# Lab notebook: a nanobody on the tyrosine patch of a glutaredoxin domain

## The target surface

The most distinctive residue of this site is a tyrosine wedged between two cysteines, just after a proline. It belongs to a glutaredoxin domain-containing protein, a family whose motif cysteines typically carry out thiol-disulfide chemistry. Its ring offers a binder a broad aromatic face with a polar hydroxyl.

Target sequence: MASAFVKDTIKANKVVVFSKTYCPYCVKAKRALQQLTTNFHVVELDQRGDGDAIQDALLDLTGARSVPRVFVAGKFIGGGDDTAAKAASGELKTLLADVGAL

The binder was a nanobody, numbered sequentially along the chain shown.

Starting binder sequence: QVQLVESGGGLVQAGGSLRLSCAASGATSGLGAMTWFRQAPGKEREFVAAVILDDGDTTYLPSVKGRFTISRDNAKNTVYLQMSSLKPEDTAVYYCGGFVKSPTYPDDYHLYWGQGTQVTVSS

Co-folded model of the target and the binder:
């Protein structure tokens, strides 16, 4: 259920951020993405009843429960620090361009 | 158990300045980040600013960037929000949040909130 939801979500959307609205690491990641694209899908786990189950599924997929968990074209690209580093280096822009998400 | 106490709110005229303080106390050994949120009447709670305590990295709501500065005391566990060029739209209750590392999931955080401090900006 939660595992299928995660897999379906990252398959259906070019850019996905699993997030919590109050998390500063999540805000950092979303701000970095907003500078490059308006076309990213956000799942706010603190506003869902199944948020903990989704975090368990993200642990299985990425090796950590922490948010944010950012996916581009179904591939995990990092959490908050990794996403911001990729934005600063230009790598995030390249990844987004390669999948047509710019 | 972490306690967060905000102070420094009040009434100020547009264009004025205020400095909010948030002191964290109690079991703060896993405190990794501190934030400011605000909530105006009839609106959803809105992120304002955050600092990640181990490296000092800061993030701001775009509409306050350049006007508000989040900073921390060198003694740690206290953060400030210096607000300048205040506008009536900044009127809200300002909440401090603290992110403390979970003892169960060390890659996750517990969020603690303060009770809030009122900021009112008159035109």
């Amino acid at each position: 259920m939660a595992s299928a939801f995660v897999k379906d979500t990252i398959k259906a959307n070019k850019v996905v951020v699993f997030s919590k609205t109050y998390c500063p690491y999540c805000v950092k990641a979303k701000r970095a993405l907003q500078q490059l694209t308006t076309n990213f899908h956000v799942v706010e786990l603190d506003q869902r009843g199944d948020g903990d189950a989704i975090q368990d599924a993200l642990l299985d997929l990425t090796g950590a429960r922490s948010v944010p968990r950012v996916f581009v074209a179904g591939k995990f690209i990092g959490g908050g620090d990794d996403t911001a580093a990729k934005a600063a280096s230009g790598e995030l822009k390249t990844l987004l361009a390669d999948v047509g998400a710019l | 158990q972490v306690q967060l106490v905000e102070s420094g709110g009040g009434l100020v005229q547009a264009g004025g300045s205020l400095r909010l303080s948030c002191a964290a106390s109690g079991a703060t050994s896993g405190l990794g980040a501190m934030t400011w949120f605000r909530q105006a009447p009839g609106k959803e709670r809105e992120f304002v600013a955050a600092v990640i305590l181990d490296d000092g990295d800061t993030t701001y709501l775009p509409s306050v960037k350049g006007r508000f500065t989040i900073s921390r005391d060198n003694a740690k566990n206290t953060v400030y929000l210096q607000m300048s060029s205040l506008k009536p739209e900044d009127t809200a209750v300002y909440y401090c949040g603290g992110f403390v590392k979970s003892p169960t999931y060390p890659d996750d955080y517990h969020l603690y909130w303060g009770q809030g401090t009122q900021v009112t900006v008159s035109s």

The tyrosine is Y25 of the target. Around it lie Y22, C23 and P24, with basic K28 and R31 on one side and A64, R65 and S66 on the other. In the starting design, binder residues A33, I52 and Y109 met Y25, F99 covered Y22, C23 and P24, and D108 paired with R65. Structures and outcomes here are all computed; no binding was measured. Each design altered the incumbent, the best so far, and the starting binder was the first incumbent.

## CDR2 and CDR1 beside Y25

The first design made one swap, T to V at position 59 in CDR2. It was predicted to be harmless, with no real change, so the incumbent stayed. T59 had only grazed target V27 and R31; V59 rested more firmly on V27, while binder F47 gained P24 and T35 lost it. Valine is more nonpolar than threonine and probably suits V27, but the gain and loss nearby may have cancelled out.

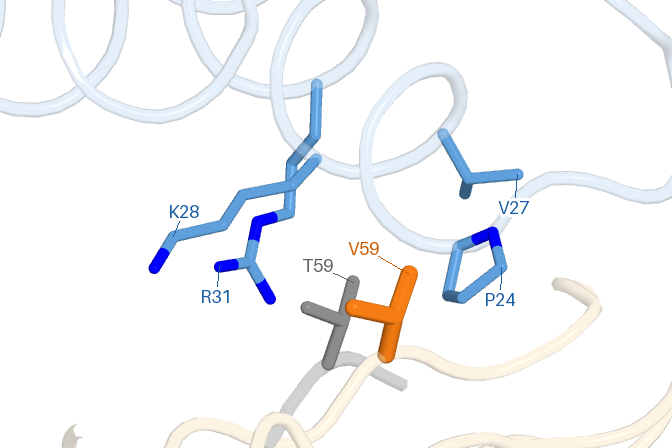
The T to V swap at position 59, with the old side chain in gray, the new one in orange, and target residues P24, V27, K28 and R31 in blue. In every panel, a dashed line is a polar contact in that particular model; the text goes by what most predictions agree on, which may be fewer bonds.

The next design changed two neighbors in CDR1, G to V at position 32 and A to Y at position 33. Together they were predicted to diminish binding, and the incumbent was kept. G32 had lightly met Y25, and A33 had lain against it. The new complex could not be modelled reliably, so its contacts cannot be read. Added bulk beside Y25 may be the problem, but the pair does not show which swap mattered.

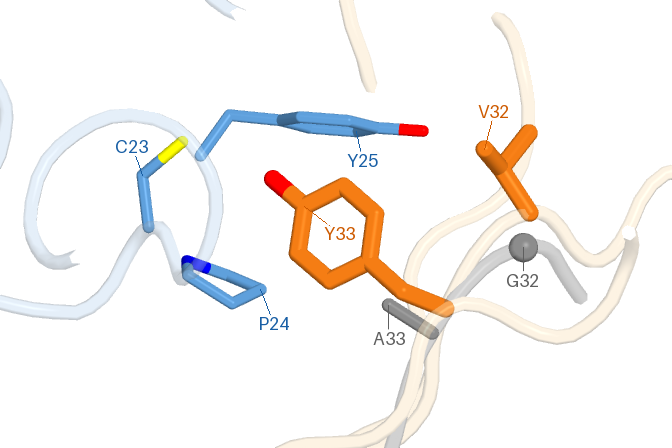
The G to V swap at position 32 and the A to Y swap at position 33, with target residues C23, P24 and Y25.

## CDR3 over the motif, with its CDR1 and CDR2 neighbors

Next came a single swap in CDR3, F to Y at position 99. Predicted affinity was far higher, and this design became the incumbent. F99 had covered Y22, C23 and P24; Y99 sat on P24 and Y25 as the whole pose shifted. Binder D107 gained bonds to R69 and G79, while Y105 let go of R65. Tyrosine keeps the aromatic ring and adds a polar hydroxyl, which probably suits this mixed surface better.

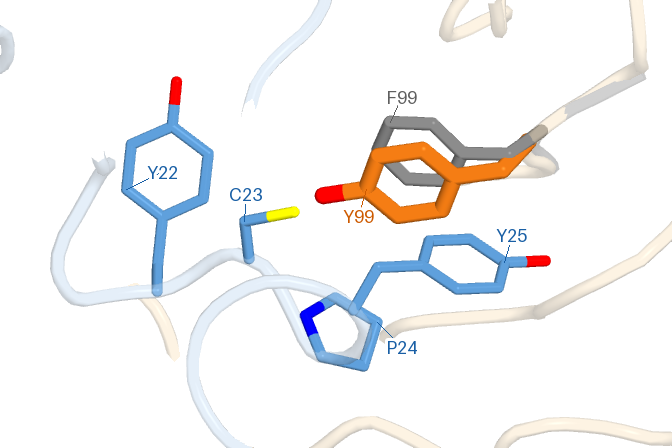
The F to Y swap at position 99, the old binder laid onto the new pose, with target residues Y22, C23, P24 and Y25.

The following design paired G to D at position 32 in CDR1 with I to F at position 52 in CDR2. The modelled interaction got weaker, and the incumbent held. G32's backbone hydrogen bond to Y25 was lost, leaving D32 only skimming that residue. F52 still covered P24, Y25 and K28, as I52 had. The pose moved, A33 left Y25, and A50 left P24. The lost backbone bond is a plausible cause, though the two swaps were not separated.

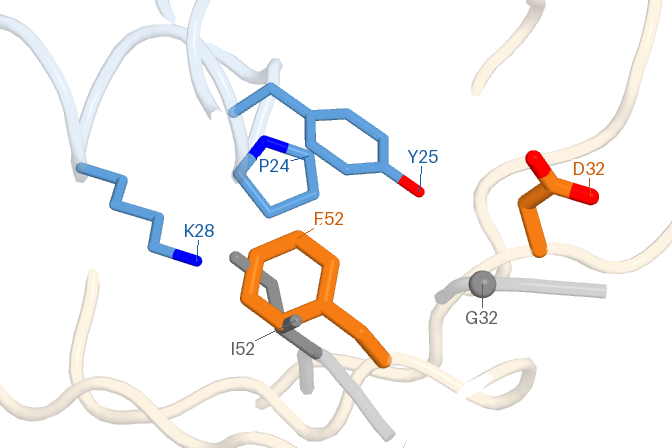
The G to D swap at position 32 and the I to F swap at position 52, with target residues P24, Y25 and K28.

Position 52 changed again, I to G, together with D to E at position 107 in CDR3. This was predicted to be very harmful, and the incumbent remained. I52 had lain against P24, Y25 and K28; G52 had no steady contact. D107's side chain had bonded to the backbone of G79, D81 and D82, and E107 lost those bonds, keeping only its backbone bond to R69. Glycine has no side chain to fill the gap, which may explain part of the loss.

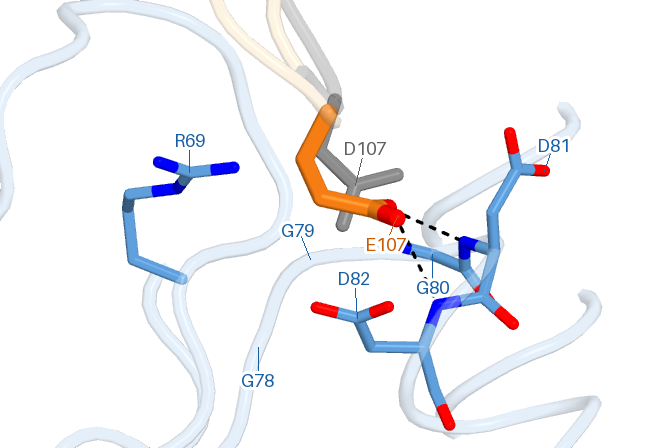
The D to E swap at position 107, with target residues R69, G78, G79, G80, D81 and D82.

Another pair combined G to P at position 32 with Y to Q at position 109 in CDR3. Predicted affinity was far lower, and the incumbent was unchanged. Before the swaps, G32 made its backbone bond to Y25, while Y109 lay on Y25 and bonded to S66 and D81. Afterward the complex had no dependable model. Proline's rigidity may have disturbed the CDR1 backbone, but losing the tyrosine could matter just as much.

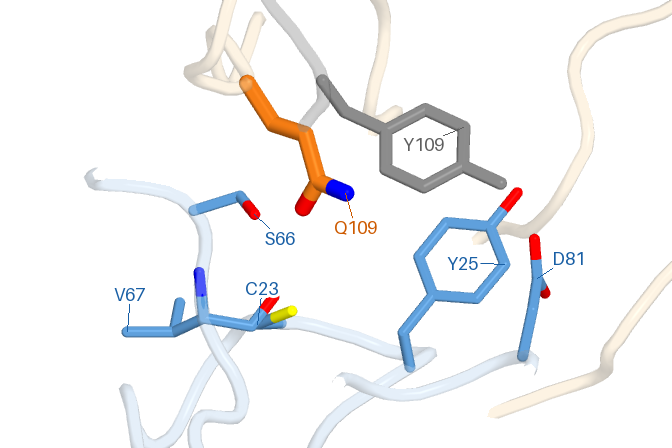
The Y to Q swap at position 109, with target residues C23, Y25, S66, V67 and D81.

## The far stretch of CDR3

Two adjacent CDR3 residues changed next: Y to S at position 105 and P to R at position 106. The pair was predicted to boost binding, and the design became the incumbent. Y105 had rested on G63, which S105 only brushed, along with A64. P106 had scarcely reached R69, whereas R106 formed a salt bridge with D82. Opposite charges make that a favorable contact, but the result belongs to the pair.

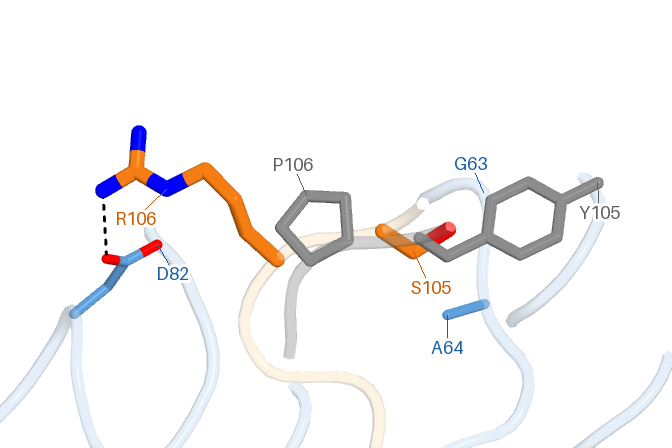
The Y to S swap at position 105 and the P to R swap at position 106, with target residues G63, A64 and D82.

A single swap followed, D to W at position 108 in CDR3. It was predicted to be harmful, so the incumbent stayed. D108 had touched A64 and S66 and hydrogen-bonded to S66; W108 kept only A64. K101 gained Y25, but Y109 lost its bond to D81. Tryptophan is large and has no negative charge, so it probably cannot stand in for aspartate on this polar edge.

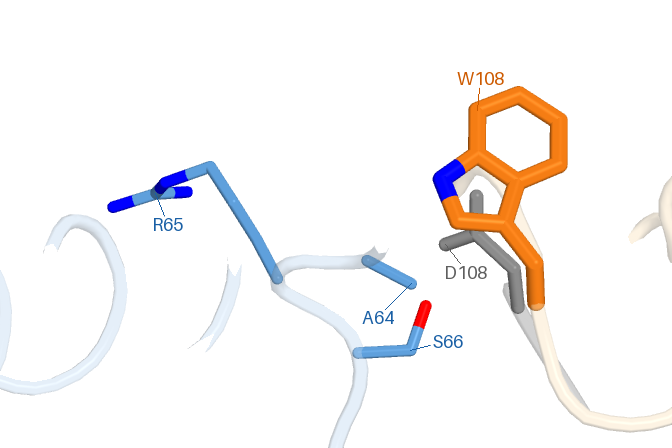
The D to W swap at position 108, with target residues A64, R65 and S66.

The next design made Y to D at position 109 and L to Q at position 111, both in CDR3. The modelled interaction got stronger, and these swaps were carried forward in a new incumbent. Y109 gave up its contacts with Y25, S66 and D81, and D109 merely neared S66 and V67. L111 had no steady contact, while Q111 lay against Y22. The pose shifted, bringing A33 and T35 onto P24. The gain may come from that new arrangement; the contacts do not divide it between the swaps.

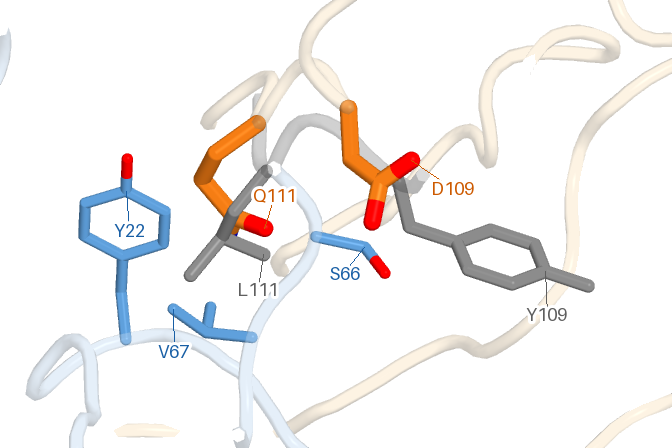
The Y to D swap at position 109 and the L to Q swap at position 111, the old binder laid onto the new pose, with target residues Y22, S66 and V67.

Then Y went to F at position 99 and D to W at position 108. The result was predicted to be very harmful, and the incumbent survived. Y99 had by now covered Y22, C23, P24 and Y25; F99 lost Y25. W108 reached Y25 but gave up D108's hydrogen bond to Q55 and salt bridge with R65. G32 and A33 also lost Y25 as the pose moved. Both swaps removed polar groups, a likely but shared cause.

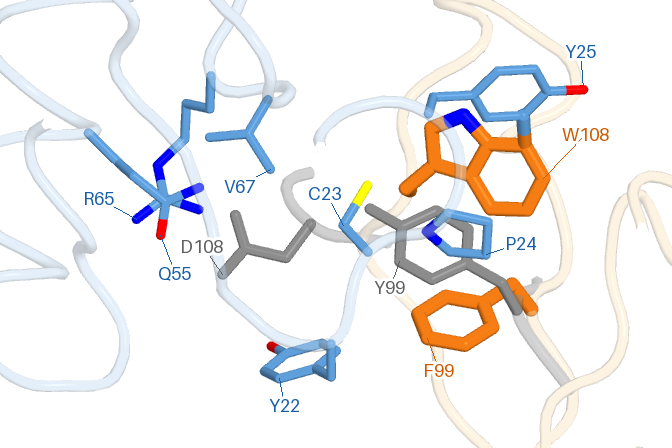
The Y to F swap at position 99 and the D to W swap at position 108, with target residues Y22, C23, P24, Y25, Q55, R65 and V67.

## CDR1 against P24 and Y25

Position 32 went from G to E, alongside D to Y at position 107. Predicted affinity fell sharply, leaving the incumbent in place. E32 still hydrogen-bonded to Y25, replacing G32's backbone bond, and position 107 stayed at the fringe of R65 either way. However, A33 and K101 both lost Y25. Glutamate's size may have crowded this spot, though the partner swap leaves that unproven.

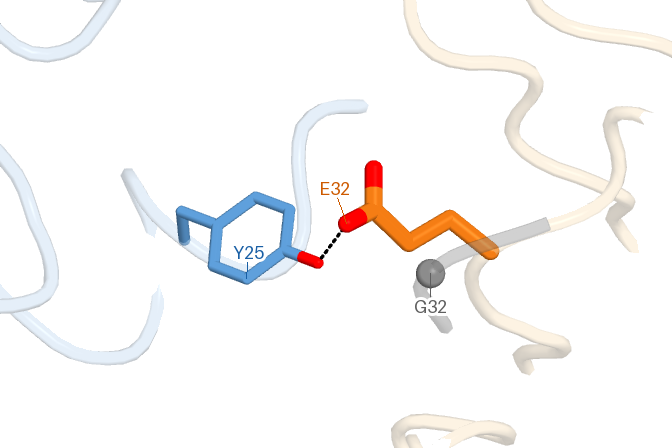
The G to E swap at position 32, with target residue Y25.

The next pair was A to Y at position 33 and T to P at position 35, both in CDR1. The modelled interaction became much weaker, and the incumbent stood. Y33 kept A33's contacts with P24 and Y25 and added C23, but P35 lost T35's hold on P24. The pose shifted, and Y99 lost Y22 and C23. The larger ring at 33 may have displaced Y99, though P35 could also be responsible.

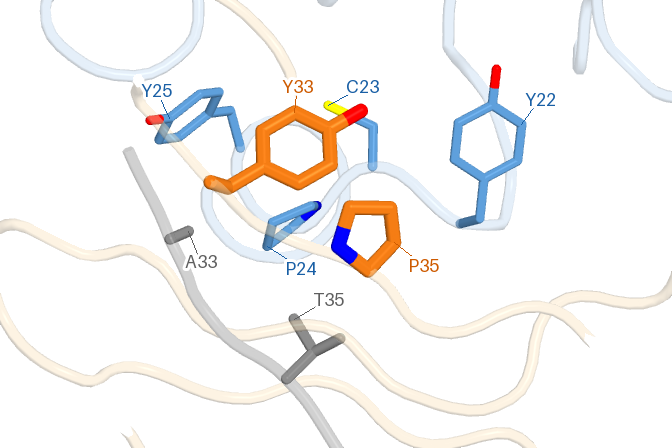
The A to Y swap at position 33 and the T to P swap at position 35, with target residues Y22, C23, P24 and Y25.

Position 33 then went from A to R, with I to Y at position 52. This pair was predicted to diminish binding severely, so the incumbent was retained. A33 had met P24 and Y25, and I52 had met Y25; the new model was too uncertain to show what replaced them. A long, charged arginine seems a poor match for alanine's small nonpolar place, but the swaps were not tested apart.

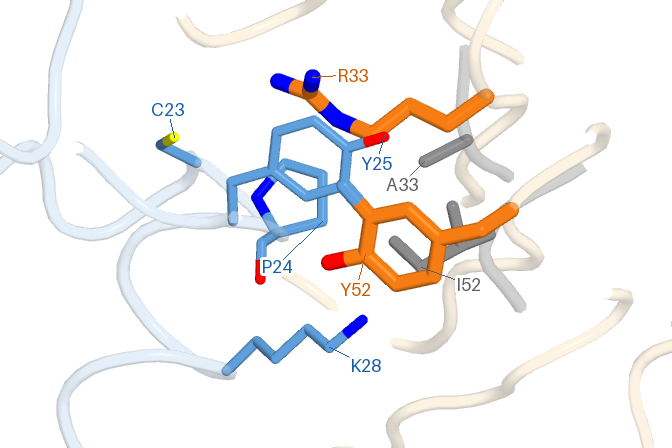
The A to R swap at position 33 and the I to Y swap at position 52, with target residues C23, P24, Y25 and K28.

Another design combined T to H at position 35 with Y to K at position 99. It was predicted to be very harmful, and the incumbent went on. T35 had rested on P24, and Y99 had spanned Y22 through Y25. No trustworthy arrangement emerged from the model. Lysine has no aromatic ring to replace tyrosine's, a probable but not isolated cause.

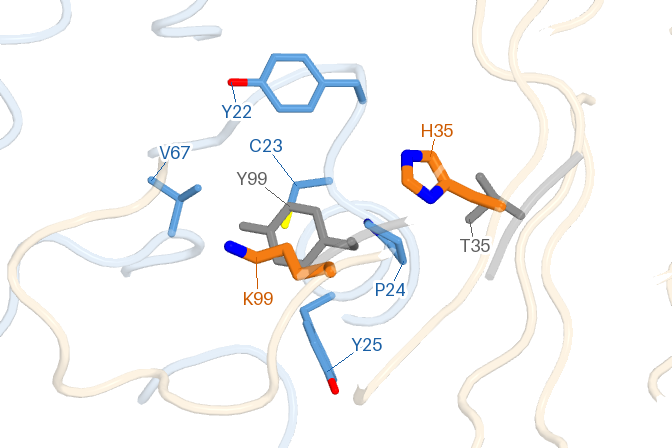
The T to H swap at position 35 and the Y to K swap at position 99, with target residues Y22, C23, P24, Y25 and V67.

Position 99 changed once more, Y to N, with G to R at position 32. Predicted affinity was again far lower, and the incumbent did not change. R32 lay on Y25 but lost G32's backbone bond. N99 kept only a faint touch on P24, and A33 and K101 left Y25. Asparagine is polar but small and has no ring, so it probably cannot cover the patch.

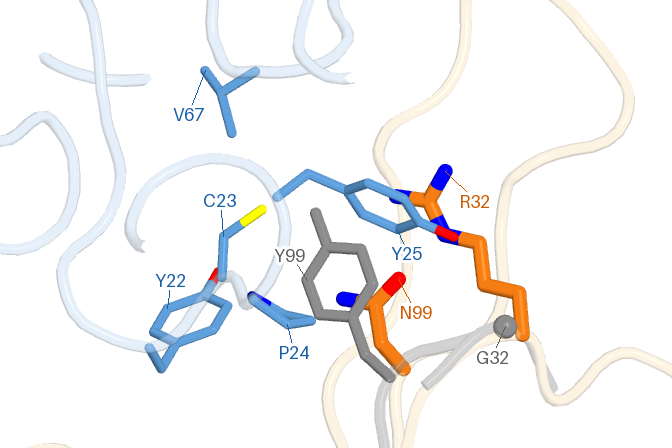
The G to R swap at position 32 and the Y to N swap at position 99, with target residues Y22, C23, P24, Y25 and V67.

## The charged and polar rim

A single swap tested D to E at position 108. It was predicted to be harmful, and the incumbent was kept. E108 retained the bond to Q55, the salt bridge with R65 and the unfavorable closeness to D52, and even added a salt bridge with K20. A33, however, lost Y25. Glutamate's extra length may upset the fit, but the listed contacts do not fully explain the result.

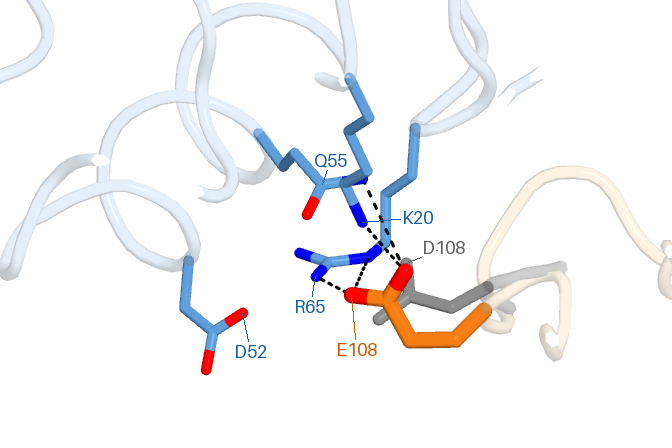
The D to E swap at position 108, with target residues K20, D52, Q55 and R65.

Next, R became E at position 106. Predicted affinity was about the same, so the incumbent stayed. In the current pose R106 no longer met D82 but lay against L59, and E106 did likewise. Since reversing the charge made little difference, the contact probably depends mostly on the carbon part of the side chain.

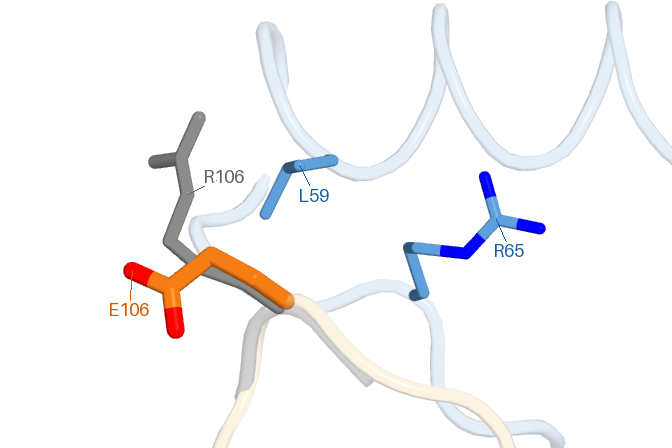
The R to E swap at position 106, with target residues L59 and R65.

The following design joined A to P at position 33 with T to S at position 59. It was predicted to be very harmful, and the incumbent remained. P33 still met P24 and Y25, and S59, like T59, had only slight contacts. The visible loss was G32's backbone bond to Y25. Proline's rigidity may have disturbed its neighbor, though the pair leaves this open.

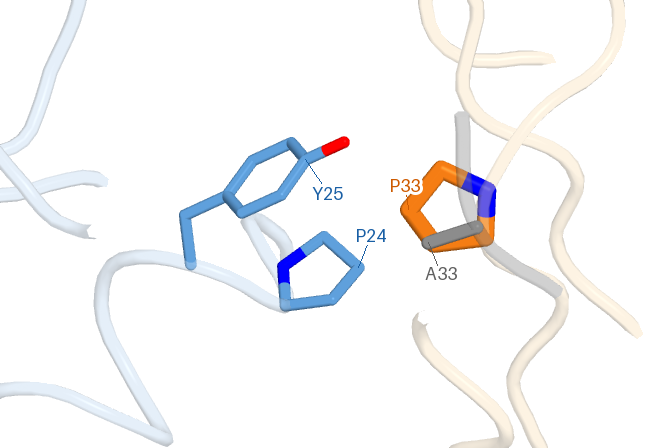
The A to P swap at position 33, with target residues P24 and Y25.

The last design changed D to E at position 109 and Q to E at position 111. Predicted affinity was far lower, and the incumbent was not replaced. E109 still hovered near S66 and V67, and E111 still lay on Y22. Nearby, D55 even gained a salt bridge with K28, and T59 gained V27. These contacts do not explain the drop.

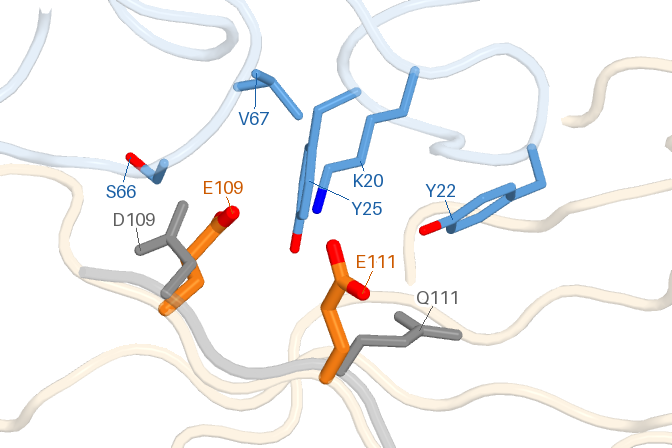
The D to E swap at position 109 and the Q to E swap at position 111, the old binder laid onto the new pose, with target residues K20, Y22, Y25, S66 and V67.

The overall best was therefore the design with Y99, S105, R106, D109 and Q111, whose predicted affinity was far higher than that of the starting binder.

Final binder sequence: QVQLVESGGGLVQAGGSLRLSCAASGATSGLGAMTWFRQAPGKEREFVAAVILDDGDTTYLPSVKGRFTISRDNAKNTVYLQMSSLKPEDTAVYYCGGYVKSPTSRDDDHQYWGQGTQVTVSS

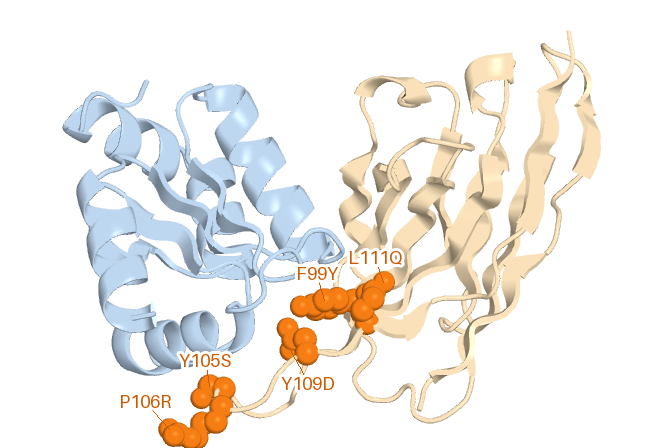
The whole final complex, with the target in pale blue, the binder in pale orange, and the side chains that differ from the start as orange spheres.

## What this target wants from a binder

The predictions favor an aromatic side chain with a hydroxyl at position 99, spread over Y22, C23, P24 and Y25. The single F to Y swap supports this most clearly. Lysine, asparagine and a return to phenylalanine all fared far worse, though each came with another swap.

Around that tyrosine, the predictions favor small CDR1 residues: G32, whose backbone bonds to Y25, A33 on P24 and Y25, and T35 on P24. Every replacement tried there lowered predicted affinity, but always as part of a pair. I52 also looks worth keeping against Y25, with the same doubt.

At position 108, aspartate is favored for its links to Q55 and R65. Tryptophan and glutamate each did worse alone, so neither bulk nor negative charge by itself is enough. Positions 109 and 111 did well as aspartate and glutamine together and poorly as two glutamates, so they are best treated as a pair.

Position 106 accepted either charge in the final setting, and position 59 accepted valine in the starting one, so both look freer to vary. The main things to avoid are bulk or proline in CDR1 near Y25, and loss of the tyrosine ring at position 99.